# Substitutions in a minibinder against a MaoC family dehydratase

The target is a bacterial MaoC family dehydratase.

Target sequence: MTIPTNVQDFMGELGAGVFENKLAHTLSEVAAGTVTHGDRATKGKVVIEITMTPVGDHDQLVLSHKLSMTVPTRRGKRSEEDTTETPMFVGKGGMMTATPPREEASGQFTLAESKPAR

Starting binder sequence: MSTRKPSDGGESFWDNPEFWSIEVLEQLLENIREPERVYTPEALLRAIGDPGVARRFYRHFRRMANTERAEIRALLRRLR

In silico complex, binder last:
Amino acid sequence: MTIPTNVQDFMGELGAGVFENKLAHTLSEVAAGTVTHGDRATKGKVVIEITMTPVGDHDQLVLSHKLSMTVPTRRGKRSEEDTTETPMFVGKGGMMTATPPREEASGQFTLAESKPAR
Amino acid sequence: MSTRKPSDGGESFWDNPEFWSIEVLEQLLENIREPERVYTPEALLRAIGDPGVARRFYRHFRRMANTERAEIRALLRRLR
Repeated sequence: MTIPTNVQDFMGELGAGVFENKLAHTLSEVAAGTVTHGDRATKGKVVIEITMTPVGDHDQLVLSHKLSMTVPTRRGKRSEEDTTETPMFVGKGGMMTATPPREEASGQFTLAESKPAR
Repeated sequence: MSTRKPSDGGESFWDNPEFWSIEVLEQLLENIREPERVYTPEALLRAIGDPGVARRFYRHFRRMANTERAEIRALLRRLR
């Protein structure tokens, strides 16, 4: 039985929170460049590639996440990529979290033990 | 590890100080997560059990957070 990863929490944990901001900024830059300089043959593109590598024999992964972009410019187009790594725990049903899943029913541990979002 | 690779061999998009505002970079630095302060080697050992795996995982948390902070601070120094 598969338990879905919470995509909002997952995206917010990549790169210690930096990836989400890089993505938001990149999306806007590519969109603006495409509107200004794109045509039928020249389009903007943003790609997210996530590669998962196990750590040992346990339920831990290191995610390599690549943010790639192509943006139309006045002189043609520009393509770039940025790759970073994020450790993740894999819980029941394949659910990924940045915090370790608890095997014992505690209720006392929360995600607030990391720096809280505002 | 963070790597930035432009396809045309020019300066990386994400390293350009004219692209980032000081306000965005300050907000990124304020909001950056600090899992290495919560998930210490001792806490990871309790959660994972295997000391080798716990140490490797801690190094990944620390490397990630330190790399991102260093990059943001370097950009801020160039803009200020």

Every structure and binding outcome here is computed, and none has been measured.

## The binder's N-terminal strand and loop

The starting binder is the first parent sequence, meaning the best design so far. Its S7 rests against target S79 and hydrogen-bonds to that residue's backbone. Would S7A hurt how the binder sticks to the target?

Result: No, no real effect is predicted, and the parent sequence stays. A7 still touches target S79 but makes no hydrogen bond, which suggests those bonds contribute little.

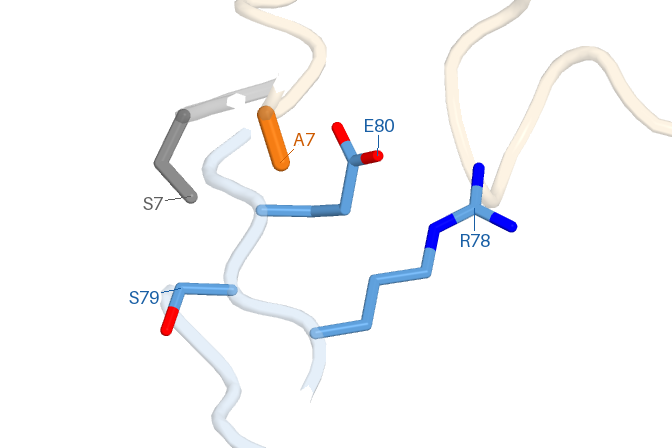
S7A near target R78, S79 and E80, with the old side chain gray, the new one orange and target residues blue. The close-ups each come from a single predicted structure, whose polar contacts are dashed; the description keeps to bonds found in a majority of the models.

Binder S12 hydrogen-bonds to target E80, F13 lies against target E29, M69 and E80, and F19 meets target H25 and E29. With S12D/F13V/F19Y, would the complex be more or less stable?

Result: Far less stable, by prediction, so the variant is dropped. No reliable bound structure emerges. Valine may underfill the space left by F13, or D12 may repel target E80, but the three effects cannot be separated.

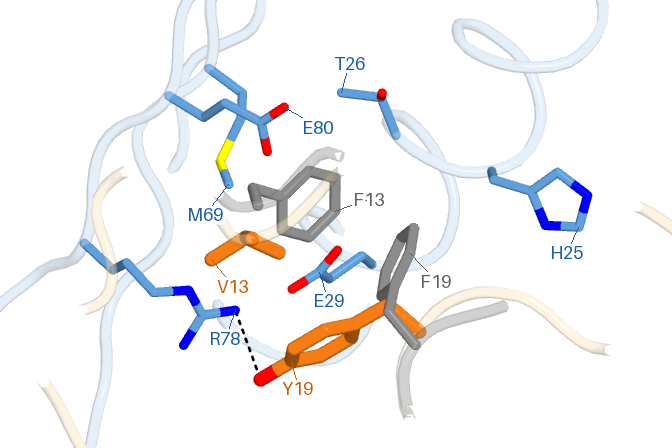
F13V and F19Y near target H25, E29, M69 and E80.

Binder P6, just past the strand, leans on target E80. Would the P6S variant lose grip on the target?

Result: No, its modelled grip stays the same, and proline remains. S6 keeps the contact and adds a hydrogen bond to target E80, which may merely replace one with water.

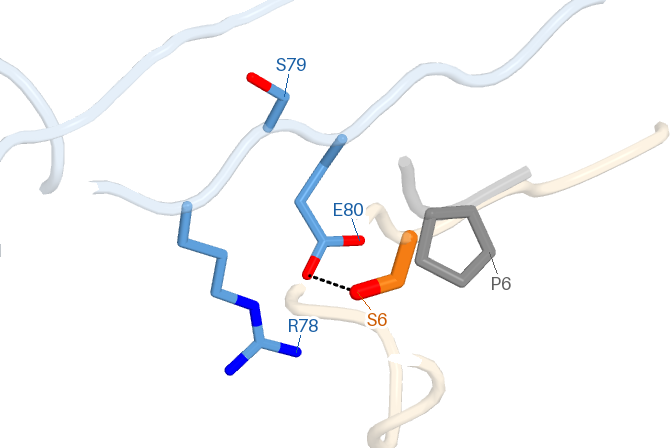
P6S beside target R78, S79 and E80.

In the strand, binder K5 pairs its backbone with target E81 and forms a salt bridge to it. What happens to binding in the K5R variant?

Result: Predicted binding stays put, so lysine is kept. Arginine preserves the positive charge and the salt bridge. Backbone pairing with target E81 and S79 disappears, apparently at little cost.

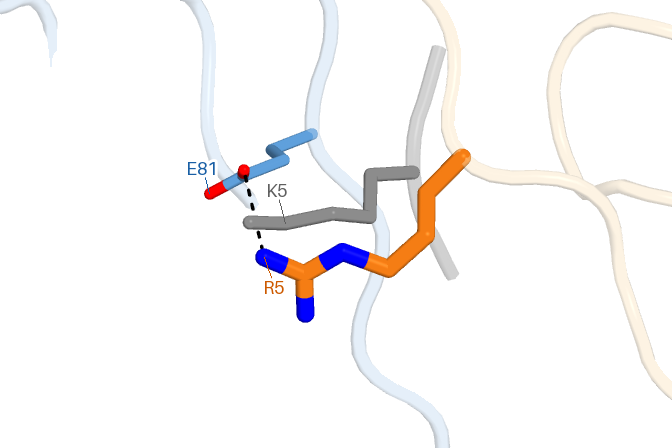
K5R beside target E81.

Near the chain's start, binder S2 only grazes target K22, D82, T83 and T84. Would S2A bind more weakly than the parent sequence, or more strongly?

Result: Probably neither, as the two are computed to be roughly equal, and serine stays. A2 has no lasting contact with the target, consistent with a terminus that supplies little.

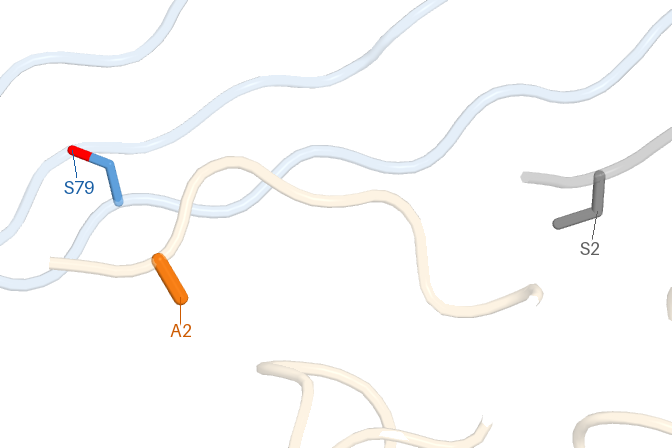
S2A near target S79, with the parent overlaid on the variant's pose.

## Around the target's helix and the loop leading into it

In the binder's first helix, N31 lightly brushes target A16 and K115. Would N31V hurt how the binder sticks?

Result: Yes, it is predicted to hurt greatly, and asparagine is retained. The variant has no convincing placement on the target, a loss those faint contacts do not explain. Valine, branched close to the backbone, may disturb the helix, and its side chain cannot hydrogen-bond.

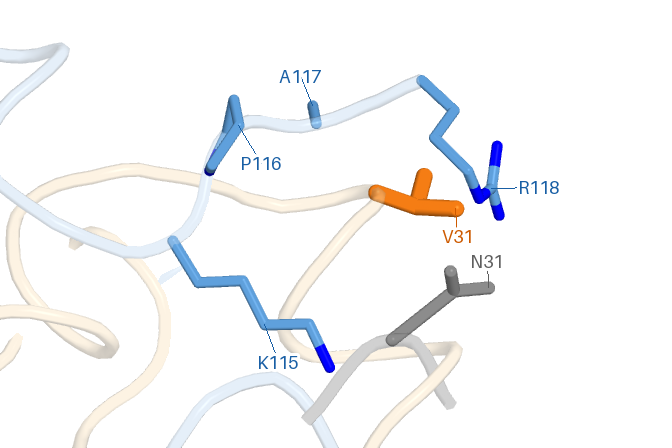
N31V overlaid on the parent's pose, near target K115, P116, A117 and R118.

In the third helix, binder E71 forms a salt bridge with target K22. If E71F went into the binder, would the complex be more or less stable?

Result: Much more stable, according to the prediction, and this becomes the parent sequence. F71 lies against target V18 and K22. Covering valine and the hydrocarbon stem of lysine is plausibly worth more than a charge pair in water. Binder W14, W20 and L28 gain contacts nearby, while binder T3 and K5 lose their backbone pairing with the target, again suggesting that the strand matters little.

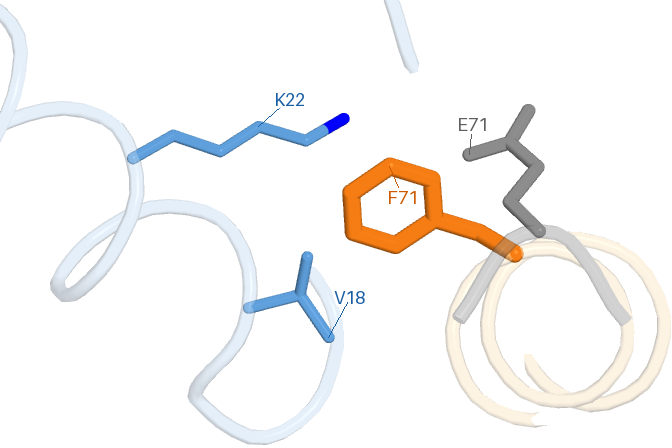
E71F beside target V18 and K22.

Binder F19, in the loop, touches target H25 and E29, and its backbone hydrogen-bonds to H25. Would the F19L variant lose grip?

Result: No, its grip is expected to tighten, and F19L is carried forward. L19 keeps both interactions with target H25 but leaves E29, and binder N31 settles against target A16. Leucine may fit the histidine without pressing a nonpolar ring against the charged glutamate.

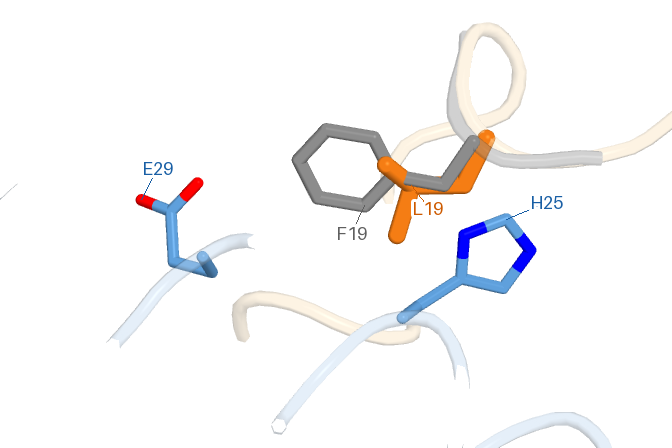
F19L beside target H25 and E29.

Binder F13 now contacts target H25, E29 and M69, with a backbone hydrogen bond to E80. Binder M64 touches target G15 and E85, and binder I72 touches target V18. What happens to binding in F13A/M64I/I72R?

Result: Predicted binding drops sharply, and the variant is set aside with no trustworthy bound structure. Alanine removes a large packing surface, isoleucine changes the side chain's shape, and arginine puts charge beside a nonpolar residue. Any could be responsible, although both variants that replace F13 fare badly.

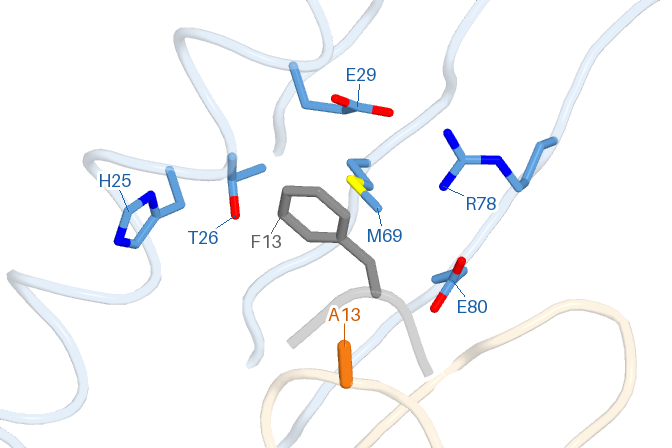
F13A overlaid on the parent's pose, near target H25, E29, M69 and E80.

Binder W14 nestles among target K22, L67, M69 and E80 to D82, hydrogen-bonding to T26 and the K22 backbone. Binder S7 skims target E80, and binder A47 touches target P100. Would S7Y/W14I/A47M bind more weakly than the parent sequence, or more strongly?

Result: Far more weakly, as modelled, so it is not kept. The binder shifts: I14 has no stable contact, Y7 reaches target E29, and M47 meets target Q60, P87 and F89. Binder F13 and L19 also lose contacts. Loss of tryptophan is a likely cause, since isoleucine has neither its broad ring nor its side-chain hydrogen-bond donor, but that substitution is not tested alone.

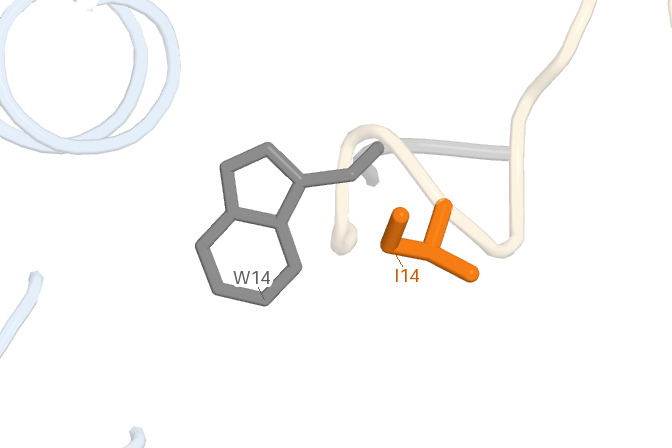
W14I with the parent overlaid on the variant's pose and no target residue close enough to draw.

## The binder's helices against the target's strands and loops

Binder P35, in the first helix, has no lasting target contact. Binder Y39 touches target P100 and hydrogen-bonds to the A98 backbone, while binder F57 covers target Q60, P87, M88 and F89. Would P35L/Y39N/F57M hurt how the binder sticks?

Result: No, it is actually predicted to help, and all three substitutions enter the parent sequence. L35 reaches target A16 and A98, N39 preserves the tyrosine's contacts, and M57 lies on target V55, Q60, P87 and F89. Binder L44 also gains target F89 and P100. Removing proline may steady the helix, and flexible methionine may follow the surface better, but the gain can only be assigned to the set.

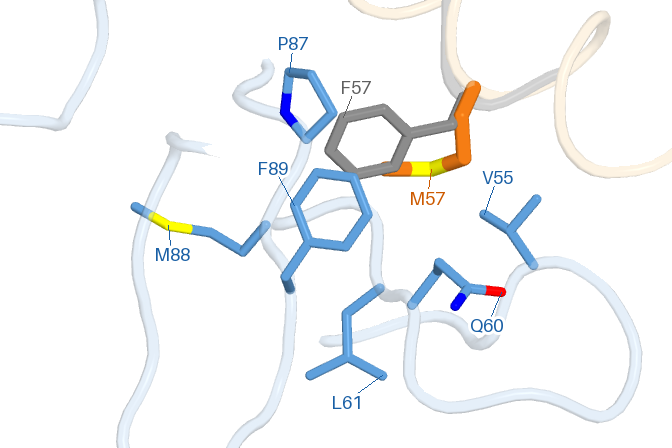
F57M among target V55, Q60, P87, M88 and F89.

Binder E68, in the third helix, sits against target G15 and V18. With E68L, would the complex be more or less stable?

Result: About equally stable in the prediction, so glutamate stays. L68 touches the same residues, while binder M64 loses target G15 and binder I72 loses target V18. Any benefit from a more hydrophobic side chain may be offset by its neighbours' losses.

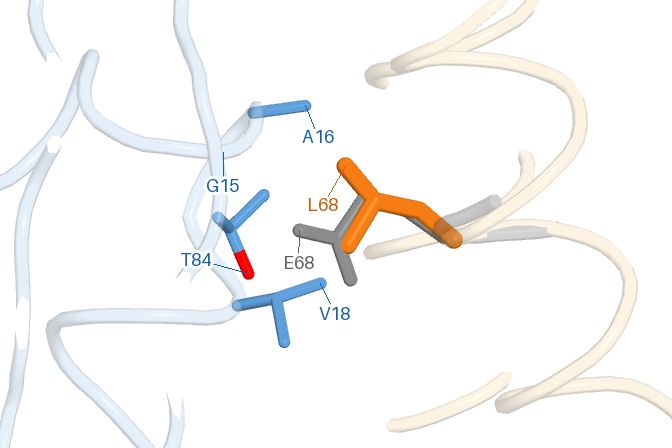
E68L near target G15, A16, V18 and T84.

Binder L35 spans target A16 and A98. Would the L35V variant lose grip?

Result: No, its computed grip is about the same, and leucine remains. The shorter valine scarcely reaches target A16, so leucine's contacts are probably not the main source of the gain from P35L/Y39N/F57M.

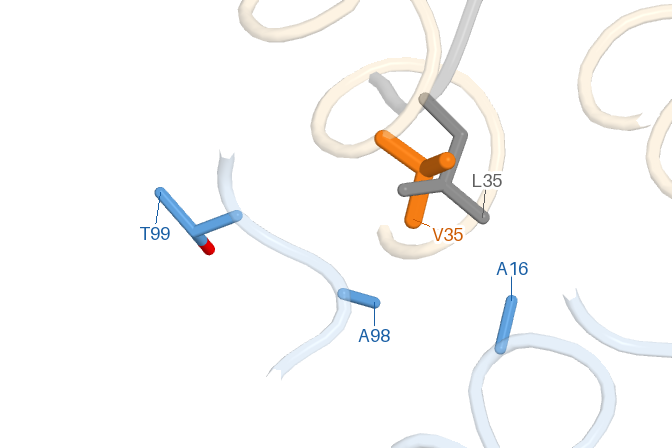
L35V near target A16, A98 and T99.

Binder R4 now has no consistent target contact, A47 touches target P101, and F61 just brushes target P87. What happens to binding in R4L/A47R/F61Y?

Result: It is expected to stay put, and the parent sequence is unchanged. L4 remains unengaged, R47 lies along target F89 and P100, and Y61 meets target P87 and F89 while hydrogen-bonding to the A98 backbone. Binder L35 loses target A16 and binder L44 loses target P100, so the variant may simply trade contacts.

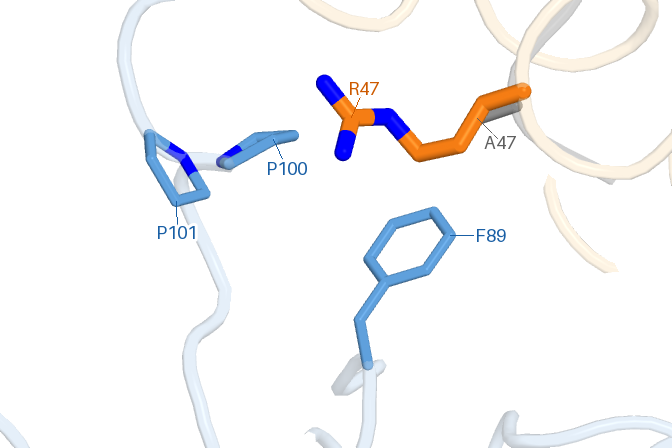
A47R beside target F89, P100 and P101.

## The edges of the interface

In the current parent sequence, binder K5 no longer holds target E81 or any other target residue. Would K5R now bind more weakly, or more strongly?

Result: Probably neither, with predicted binding roughly equal, so lysine stays. R5 also makes no lasting contact, which presumably leaves the target indifferent to the swap.

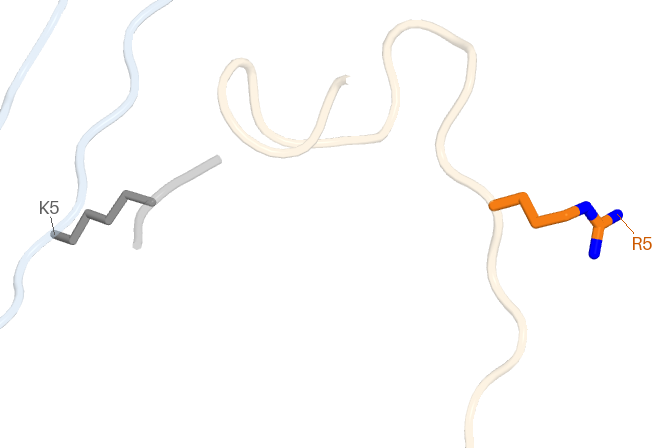
K5R with the parent overlaid on the variant's pose and no target residue near enough to show.

Binder S12, in the loop, now makes only glancing contact with target E80. Would S12K hurt how the binder sticks?

Result: No, no real effect is expected, and serine is kept. K12 forms a salt bridge with target D82 and a hydrogen bond to the E81 backbone. Its charge suits this acidic stretch, but shedding water and fixing a flexible side chain may cancel the benefit.

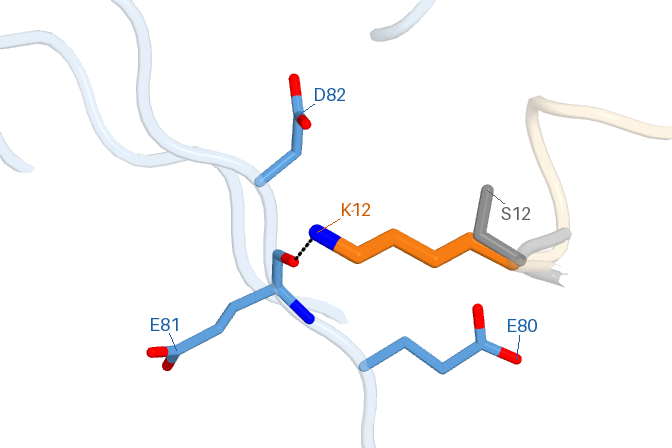
S12K beside target E80, E81 and D82.

Between the second and third helices, binder D50 only just reaches target H58. With D50N, would the complex be more or less stable?

Result: About equally stable, as computed, and aspartate remains. N50 has no persistent target contact, suggesting that the negative charge here adds little.

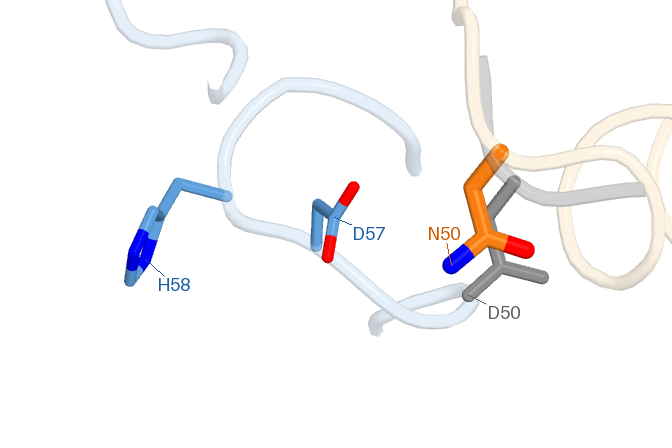
D50N near target D57 and H58.

## The whole interface

The best design overall carries F19L/P35L/Y39N/F57M/E71F and is predicted to bind far better than the start.

Final binder sequence: MSTRKPSDGGESFWDNPELWSIEVLEQLLENIRELERVNTPEALLRAIGDPGVARRMYRHFRRMANTERAFIRALLRRLR

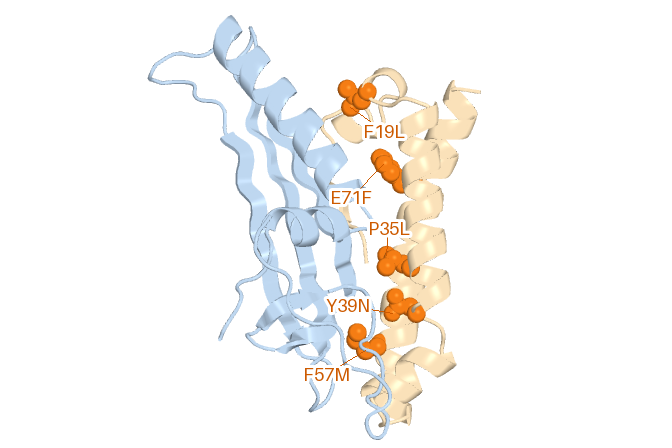
The final complex, with the target pale blue, the binder pale orange and side chains that differ from the start as orange spheres.

The predictions favor nonpolar coverage of the target's helix. The clearest case is phenylalanine at binder position 71, over target V18 and K22, with binder L28 and I72 also touching V18. Larger is not always better, since leucine is preferred to phenylalanine at position 19, against target H25. They also favor keeping the aromatic binder residues F13 and W14 around target M69, although these are only replaced alongside other substitutions.

Across the target's strands and adjoining loops, they favor binder L35, N39 and M57 as a set, with valine tolerated at 35. Binder L44, I48 and M57 together give target F89 a hydrophobic surface to rest on.

The predictions argue against shrinking F13 or W14, and against valine at binder position 31, where asparagine hydrogen-bonds to the target A16 backbone in the final model. They show little reward for extra hydrogen bonds or salt bridges at the edges, and favor well-fitted nonpolar side chains in the main contact patches.